The target was a Sel1 repeat family protein.

Target sequence: MNNFKILFITIGLMFSMNLFANPIFSDDLLKRATNGDTSAQLELADVYIYGWGIEENETQAEFWATKSAESGNVKAMQWLGEGYATYAGLVGDMDPADADEHYKKAFKWFSKGTQLNDADCMVGLANLYSSGDGVEQDTHKALELRKKAAALGNKQAMRDIAFMYEYGLGVEKNLEIAKYWSEKGKI

Starting minibinder: MKPQFRFPLRKVAKGDPELFERMVEAAEEVEEENPDLSERDVIKKQVRAVKKAYREFLEEQEAAA

Predicted starting complex, target first:
Amino acid sequence: MNNFKILFITIGLMFSMNLFANPIFSDDLLKRATNGDTSAQLELADVYIYGWGIEENETQAEFWATKSAESGNVKAMQWLGEGYATYAGLVGDMDPADADEHYKKAFKWFSKGTQLNDADCMVGLANLYSSGDGVEQDTHKALELRKKAAALGNKQAMRDIAFMYEYGLGVEKNLEIAKYWSEKGKI
Amino acid sequence: MKPQFRFPLRKVAKGDPELFERMVEAAEEVEEENPDLSERDVIKKQVRAVKKAYREFLEEQEAAA
Repeated sequence: MNNFKILFITIGLMFSMNLFANPIFSDDLLKRATNGDTSAQLELADVYIYGWGIEENETQAEFWATKSAESGNVKAMQWLGEGYATYAGLVGDMDPADADEHYKKAFKWFSKGTQLNDADCMVGLANLYSSGDGVEQDTHKALELRKKAAALGNKQAMRDIAFMYEYGLGVEKNLEIAKYWSEKGKI
Repeated sequence: MKPQFRFPLRKVAKGDPELFERMVEAAEEVEEENPDLSERDVIKKQVRAVKKAYREFLEEQEAAA
């Protein structure tokens, strides 16, 4: 009896560690992804980008994240939107046309996720409007998207609103409103 | 480092393992040196550091040619 309880606890801890550990490539993961499991598809993208149990492959990572996003996984839409926007930011000075192309890719995915009420995609989309990246700058739209995301509990959106009021970005500067949103956005 | 940040670094590197490693190291140094910054501010600093590493790499390649 004691040995069974110890073994059961150990298996439970191993399961818990697997839930908190990074995914590792496996035939089961690939089979689930190939069969249309959108979470498995995004996990496989992470596996390929880090090389966890398989050789790193950016092209495969993008493919599987795209399959997941095309199937309605809003976390994959966020994954791609953030990836494309960051890429565009890194190359912007050196290749403005390529940067603009990738900001437009980010806009597409963040827009789809926003239509599905995903708060992280709303924050990403708001960032594009706020800076005028891949879209005409519109700080009013950015504020509205950040308010929507904040209403869904998104802490980053609350901090972004606080920043807008602290510095008067698209709004009249108001340190009391900024403090209010800063306190709500505390993690 | 988030996969969403690692993905664009691989894309910029275009299969150059030395460039990729330099960019990753630059980003990780920012994270290590700034444990008290918000995620947003860390990311801003990481983007600046990665761009600097990229520029330095390109200058080194030009000087070697």

All structures and binding effects described here were predicted by computation, not measured in experiments.

## Round 1: R10F+Y54R

The binder's Arg10, in helix 1, lay against target Ile49, Glu56 and Glu58, forming a salt bridge with Glu56. Its Tyr54, in helix 3, rested on target Met94. With R10F+Y54R introduced, predicted affinity rose, and this design became the template, the base for further substitutions. Phe10 kept the same neighbours without the salt bridge, while Arg54 only grazed Met94. Binder Lys2 also gained a salt bridge to target Glu82. Neither substitution could be credited alone.

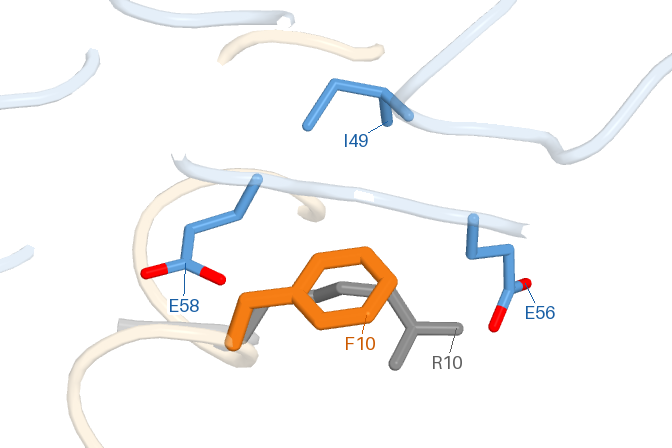
R10F beside target Ile49, Glu56 and Glu58, with the old side chain gray, the new one orange and target residues blue. Here and below, any dashes link polar atoms that lie close in one sampled model; the text goes by what most predictions agree on, which may be fewer bonds.

## Round 2: F20Y+R40L

Binder Phe20, in helix 2, brushed target Glu56. Binder Arg40, in helix 3, hydrogen-bonded to target Asn127, touched Gln156 and paired with Asp160, though near the positive Arg146. After F20Y+R40L, the modelled interface was far less stable than the template's. No reliable pose emerged, possibly because leucine could not replace arginine's polar bonds.

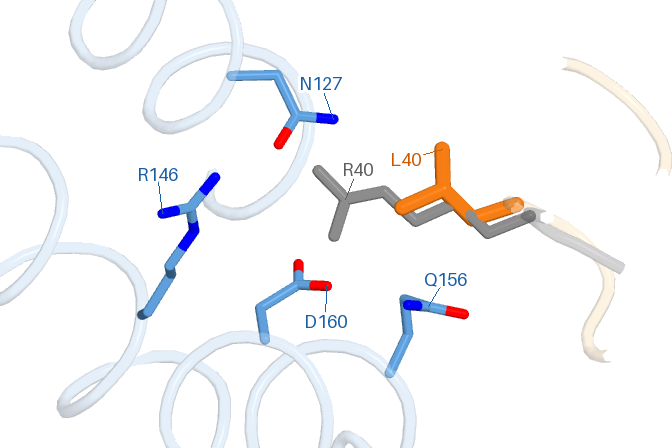
R40L with target Asn127, Arg146, Gln156 and Asp160.

## Round 3: K2L

Lys2, in the binder's opening loop, formed a salt bridge with target Glu82. When K2L was tried, computed binding dropped. Leu2 merely skimmed target Tyr50, suggesting that a charge pair had been given up for little in return.

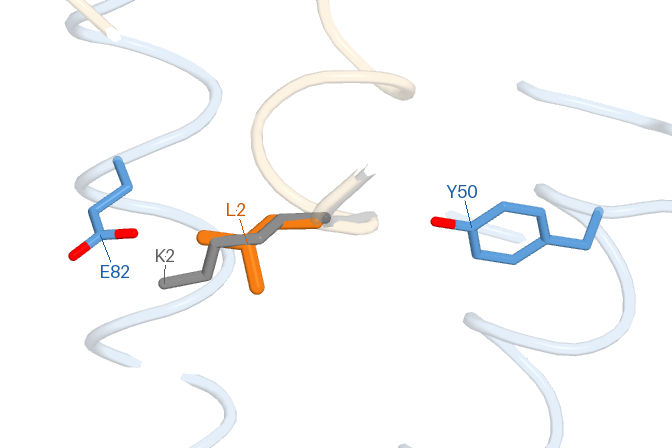
K2L with target Tyr50 and Glu82.

## Round 4: R6F+F7M

In helix 1, binder Arg6 touched target Ile49 and Tyr50, hydrogen-bonded to the Ile49 backbone and paired with Glu56. Binder Phe7 nestled among target Ile49, Glu58, Glu62, Trp79, Gly83 and Tyr84. Carrying R6F+F7M, the binder formed a far weaker predicted interaction than the template did. It adopted a different pose in which neither new residue held a lasting contact, so the pair had probably removed an anchor.

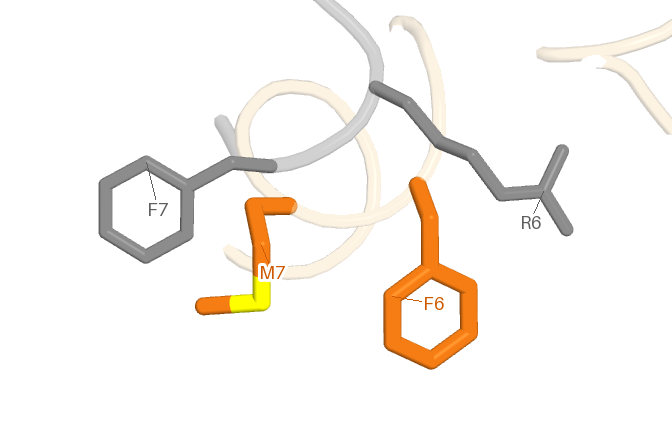
R6F+F7M, with the two binders superimposed.

## Round 5: F10R+R40Y

Binder Phe10 lay against target Ile49, Glu56 and Glu58, and binder Arg40 bonded to target Asn127 and Asp160. With F10R+R40Y introduced, predicted affinity fell. Arg10 regained its Glu56 salt bridge, but Tyr40 simply leaned on Asn127, and binder Lys2 parted from target Glu82. The lost polar bonds may have outweighed the recovered one.

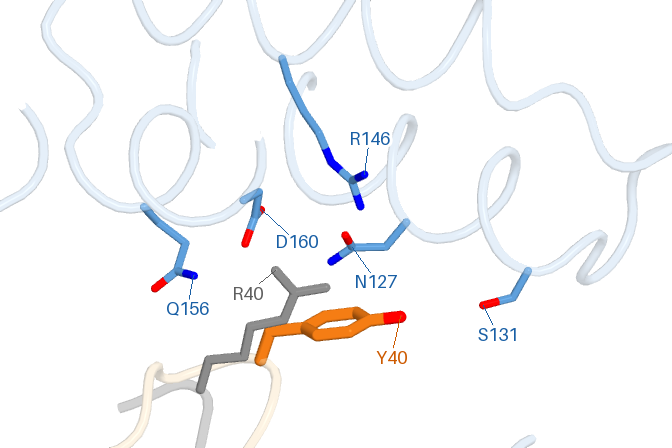
R40Y with target Asn127, Ser131, Arg146, Gln156 and Asp160.

## Round 6: Q4K+R40T

Binder Gln4, in helix 1, rested on target Trp79 and Glu82, while binder Arg40 engaged target Asn127, Gln156 and Asp160. The interface after Q4K+R40T was predicted to be less stable. Lys4 took over the Glu82 salt bridge from binder Lys2, and Thr40 touched only Gln156. Losing arginine's bonds was again a plausible cause, though not isolated.

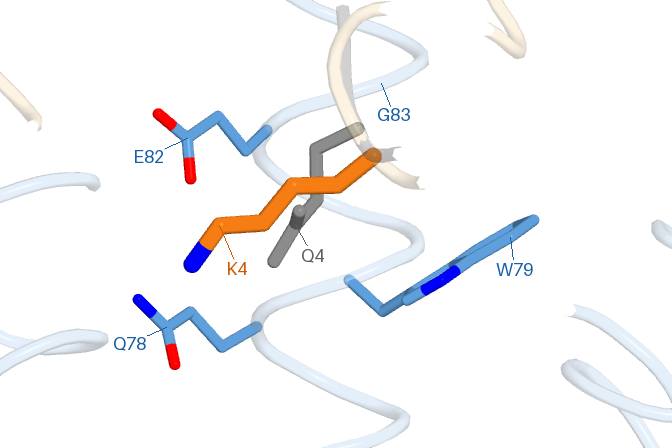
Q4K with target Gln78, Trp79, Glu82 and Gly83.

## Round 7: K51I

Binder Lys51, in helix 3, hydrogen-bonded to the backbone of target Gly89 and lay along Leu90. K51I was tried, and modelled binding dropped sharply. The binder could not be placed with confidence, perhaps because isoleucine's side chain offered no hydrogen-bond donor.

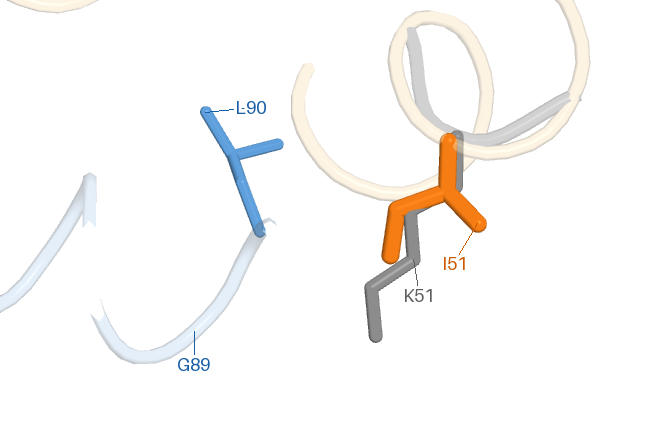
K51I overlaid on the template's pose, with target Gly89 and Leu90.

## Round 8: F7M+P8F

Binder Phe7 occupied the target site around Ile49 and Trp79, and its neighbour Pro8 sat against target Gly83, Thr86 and Tyr87. With F7M+P8F, the expected interaction was far weaker than the template's. No dependable pose was found. Losing the ring at position 7, crowding at position 8, or both could have been responsible.

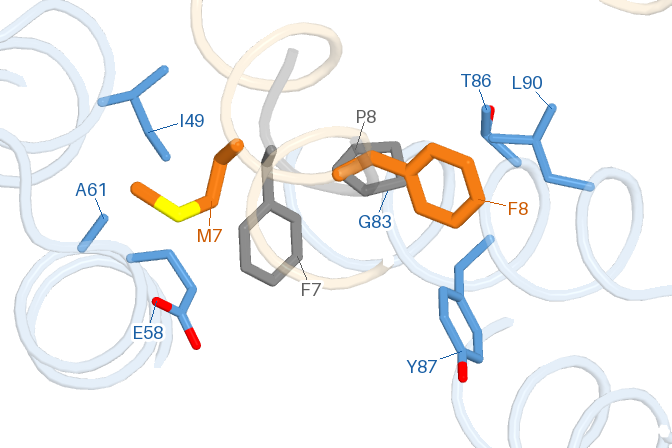
F7M+P8F overlaid on the template's pose, with target residues including Ile49, Gly83, Thr86 and Tyr87.

## Round 9: F10Y+R54K

Binder Phe10 contacted target Ile49, Glu56 and Glu58, whereas binder Arg54 scarcely reached target Met94. With F10Y+R54K introduced, predicted affinity fell steeply. The pose became uncertain, and the earlier contacts did not explain why such conservative substitutions cost so much.

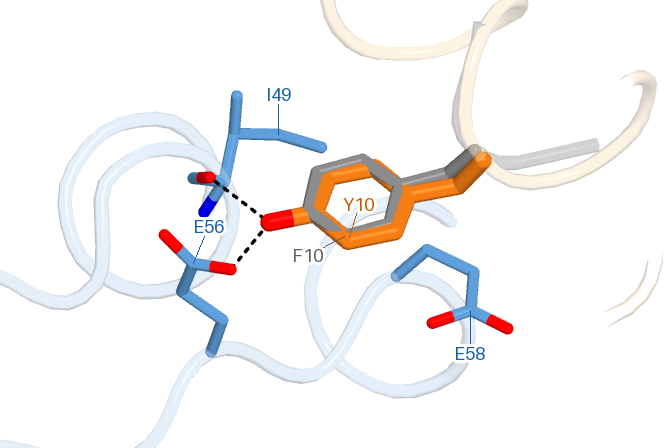
F10Y with target Ile49, Glu56 and Glu58.

## Round 10: R54M

Binder Arg54 made only glancing contact with target Met94. After R54M, the modelled interface was about as stable as before, and the template was kept. Met54 settled against target Leu90 and Met94, and binder Lys11 paired with target Glu62, but binder Lys51 lost its hydrogen bond to target Gly89. Gains and losses may have cancelled.

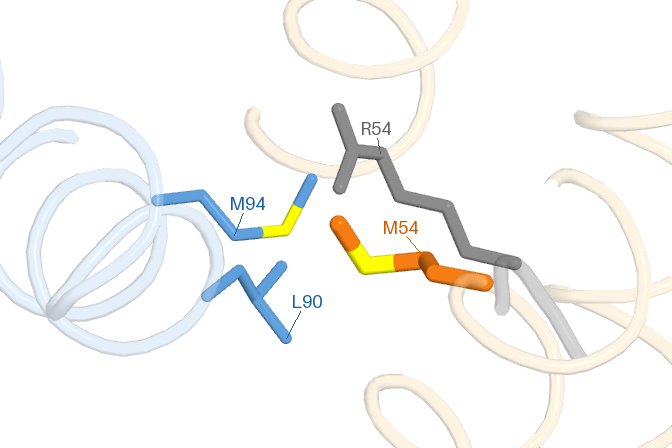
R54M with target Leu90 and Met94.

## Round 11: Q4Y

Binder Gln4 lay against target Trp79 and Glu82. When Q4Y was tried, computed binding rose, making this the new template. Tyr4 kept both neighbours, its ring plausibly offering the tryptophan a broader surface. Binder Lys11 gained a hydrogen bond to target His102, while binder Lys2 lost its Glu82 salt bridge, which was apparently dispensable here.

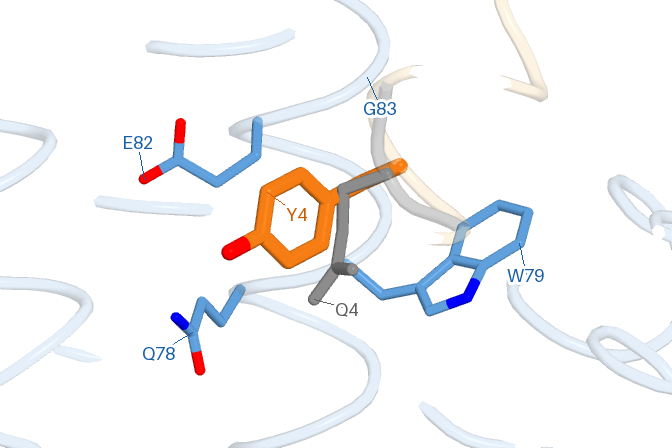
Q4Y with target Gln78, Trp79, Glu82 and Gly83.

## Round 12: F7L

Binder Phe7 touched target Ile49, Glu58, Glu62, Trp79, Gly83 and Tyr84. Carrying F7L, the binder formed a far weaker predicted interaction than the template did. Leu7 no longer reached Glu62, Gly83 or Tyr84, and binder Lys11 switched from target His102 to Glu62. The site seemed to need the ring's size and flat shape as well as its hydrophobicity.

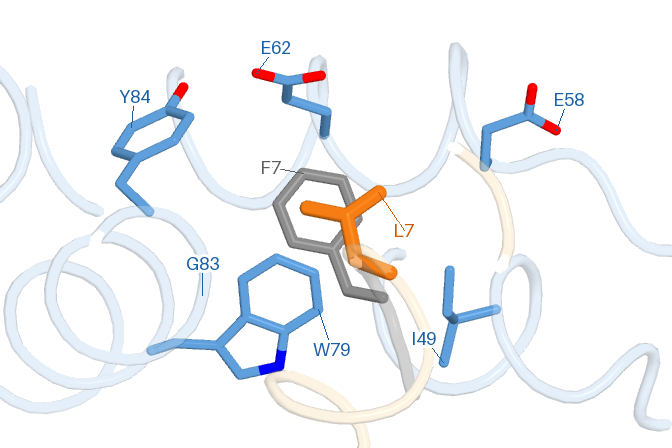
F7L with target Ile49, Glu58, Glu62, Trp79, Gly83 and Tyr84.

## Round 13: M1F

Met1, at the binder's N-terminus, hydrogen-bonded through its backbone to target Tyr50. With M1F introduced, predicted affinity fell greatly. Phe1 kept that bond, although binder Lys11 lost its link to target His102. These contacts left the size of the drop unexplained.

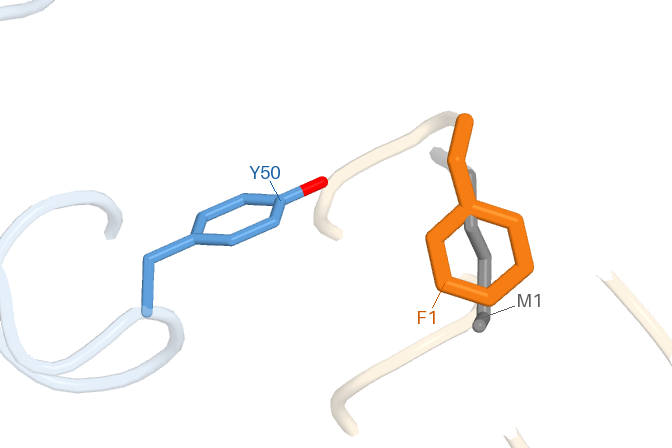
M1F with target Tyr50.

## Round 14: P3G

Binder Pro3, at the start of helix 1, fitted against target Asp46, Tyr50 and Trp79. After P3G, the computed interface was much less stable. Gly3 made only a backbone hydrogen bond to Tyr50. Removing proline's ring probably sacrificed both packing and backbone rigidity.

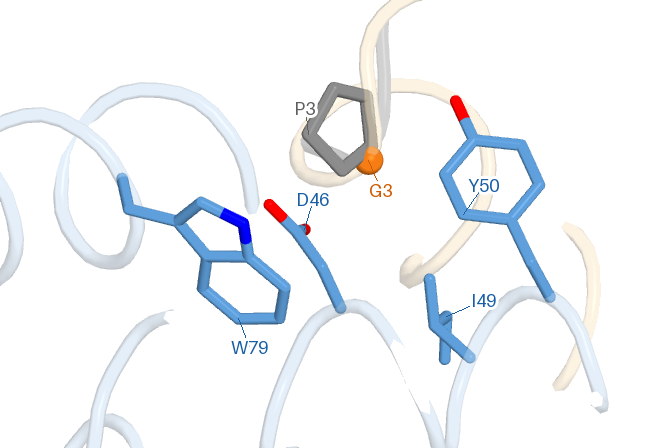
P3G with target Asp46, Ile49, Tyr50 and Trp79.

## Round 15: F10R+E39D

Binder Phe10 rested on target Ile49, Glu56 and Glu58, while binder Glu39, in helix 3, had no consistent partner on the target. F10R+E39D was tried; predicted binding rose, and the design became the template. Arg10 formed salt bridges with both Glu56 and Glu58, and Asp39 remained unengaged. Charge pairing may have helped, but Arg10 had also been removed in a favorable pair in round 1, so it could not take sole credit.

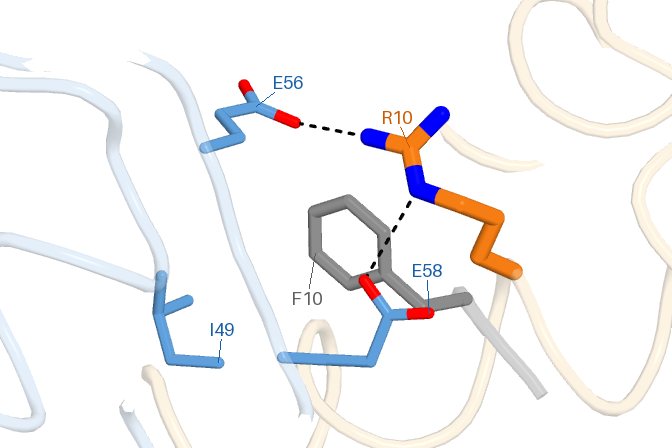
F10R with target Ile49, Glu56 and Glu58.

## Round 16: P8N

Binder Pro8 sat against target Thr86 and Tyr87. With P8N, the modelled interaction was far weaker than the template's. No trustworthy pose remained, suggesting that polar, more flexible asparagine could not stand in for proline's compact ring.

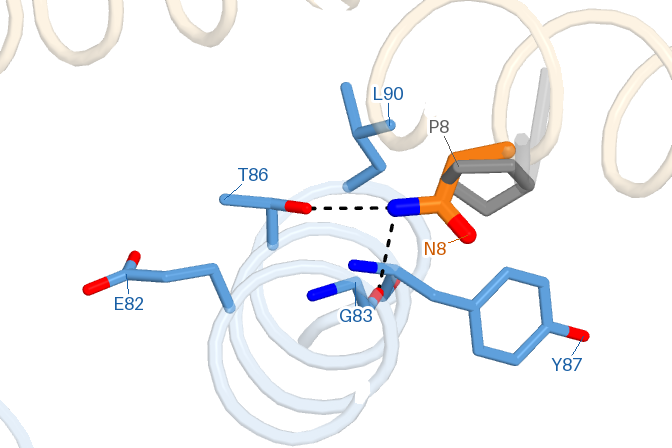
P8N with target Glu82, Gly83, Thr86, Tyr87 and Leu90.

## The resulting design

The best design came from round 15 and was predicted to bind far better than the start. It carried Q4Y+E39D+Y54R, with position 10 back at arginine.

Final sequence: MKPYFRFPLRKVAKGDPELFERMVEAAEEVEEENPDLSDRDVIKKQVRAVKKARREFLEEQEAAA

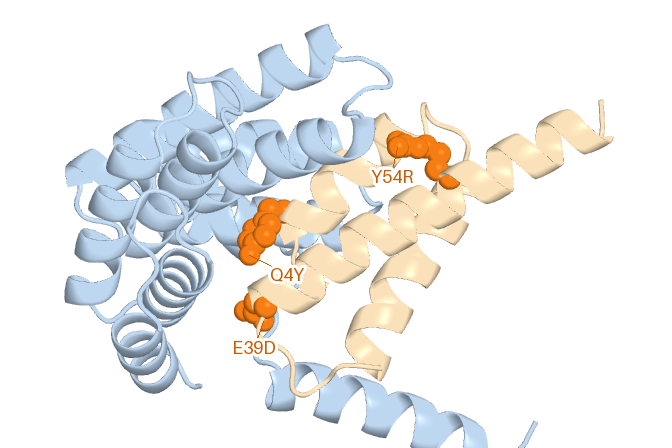
The final complex, with the target pale blue, the binder pale orange and side chains that differ from the start as orange spheres.

In the binder's helix 1, the predictions favored prolines at positions 3 and 8, tyrosine at 4 against target Trp79, and phenylalanine at 7 among target Ile49, Trp79 and Tyr84. Arginines at 6 and 10 complemented the target's acidic Glu56 and Glu58 patch, although phenylalanine also served at 10.

In helix 3, they favored long, positive side chains: Arg40 facing target Asn127 and Asp160, and Lys51 reaching the backbone of target Gly89. Binder valines at 12, 47 and 50, never varied, covered target Leu90, and position 54 accepted arginine or methionine.

The predictions argued against replacing the binder's Pro3, Phe7 or Pro8, and against phenylalanine at 1, leucine at 2 or isoleucine at 51. They also disfavored every design lacking Arg6 or Arg40, though those residues were only ever changed alongside another.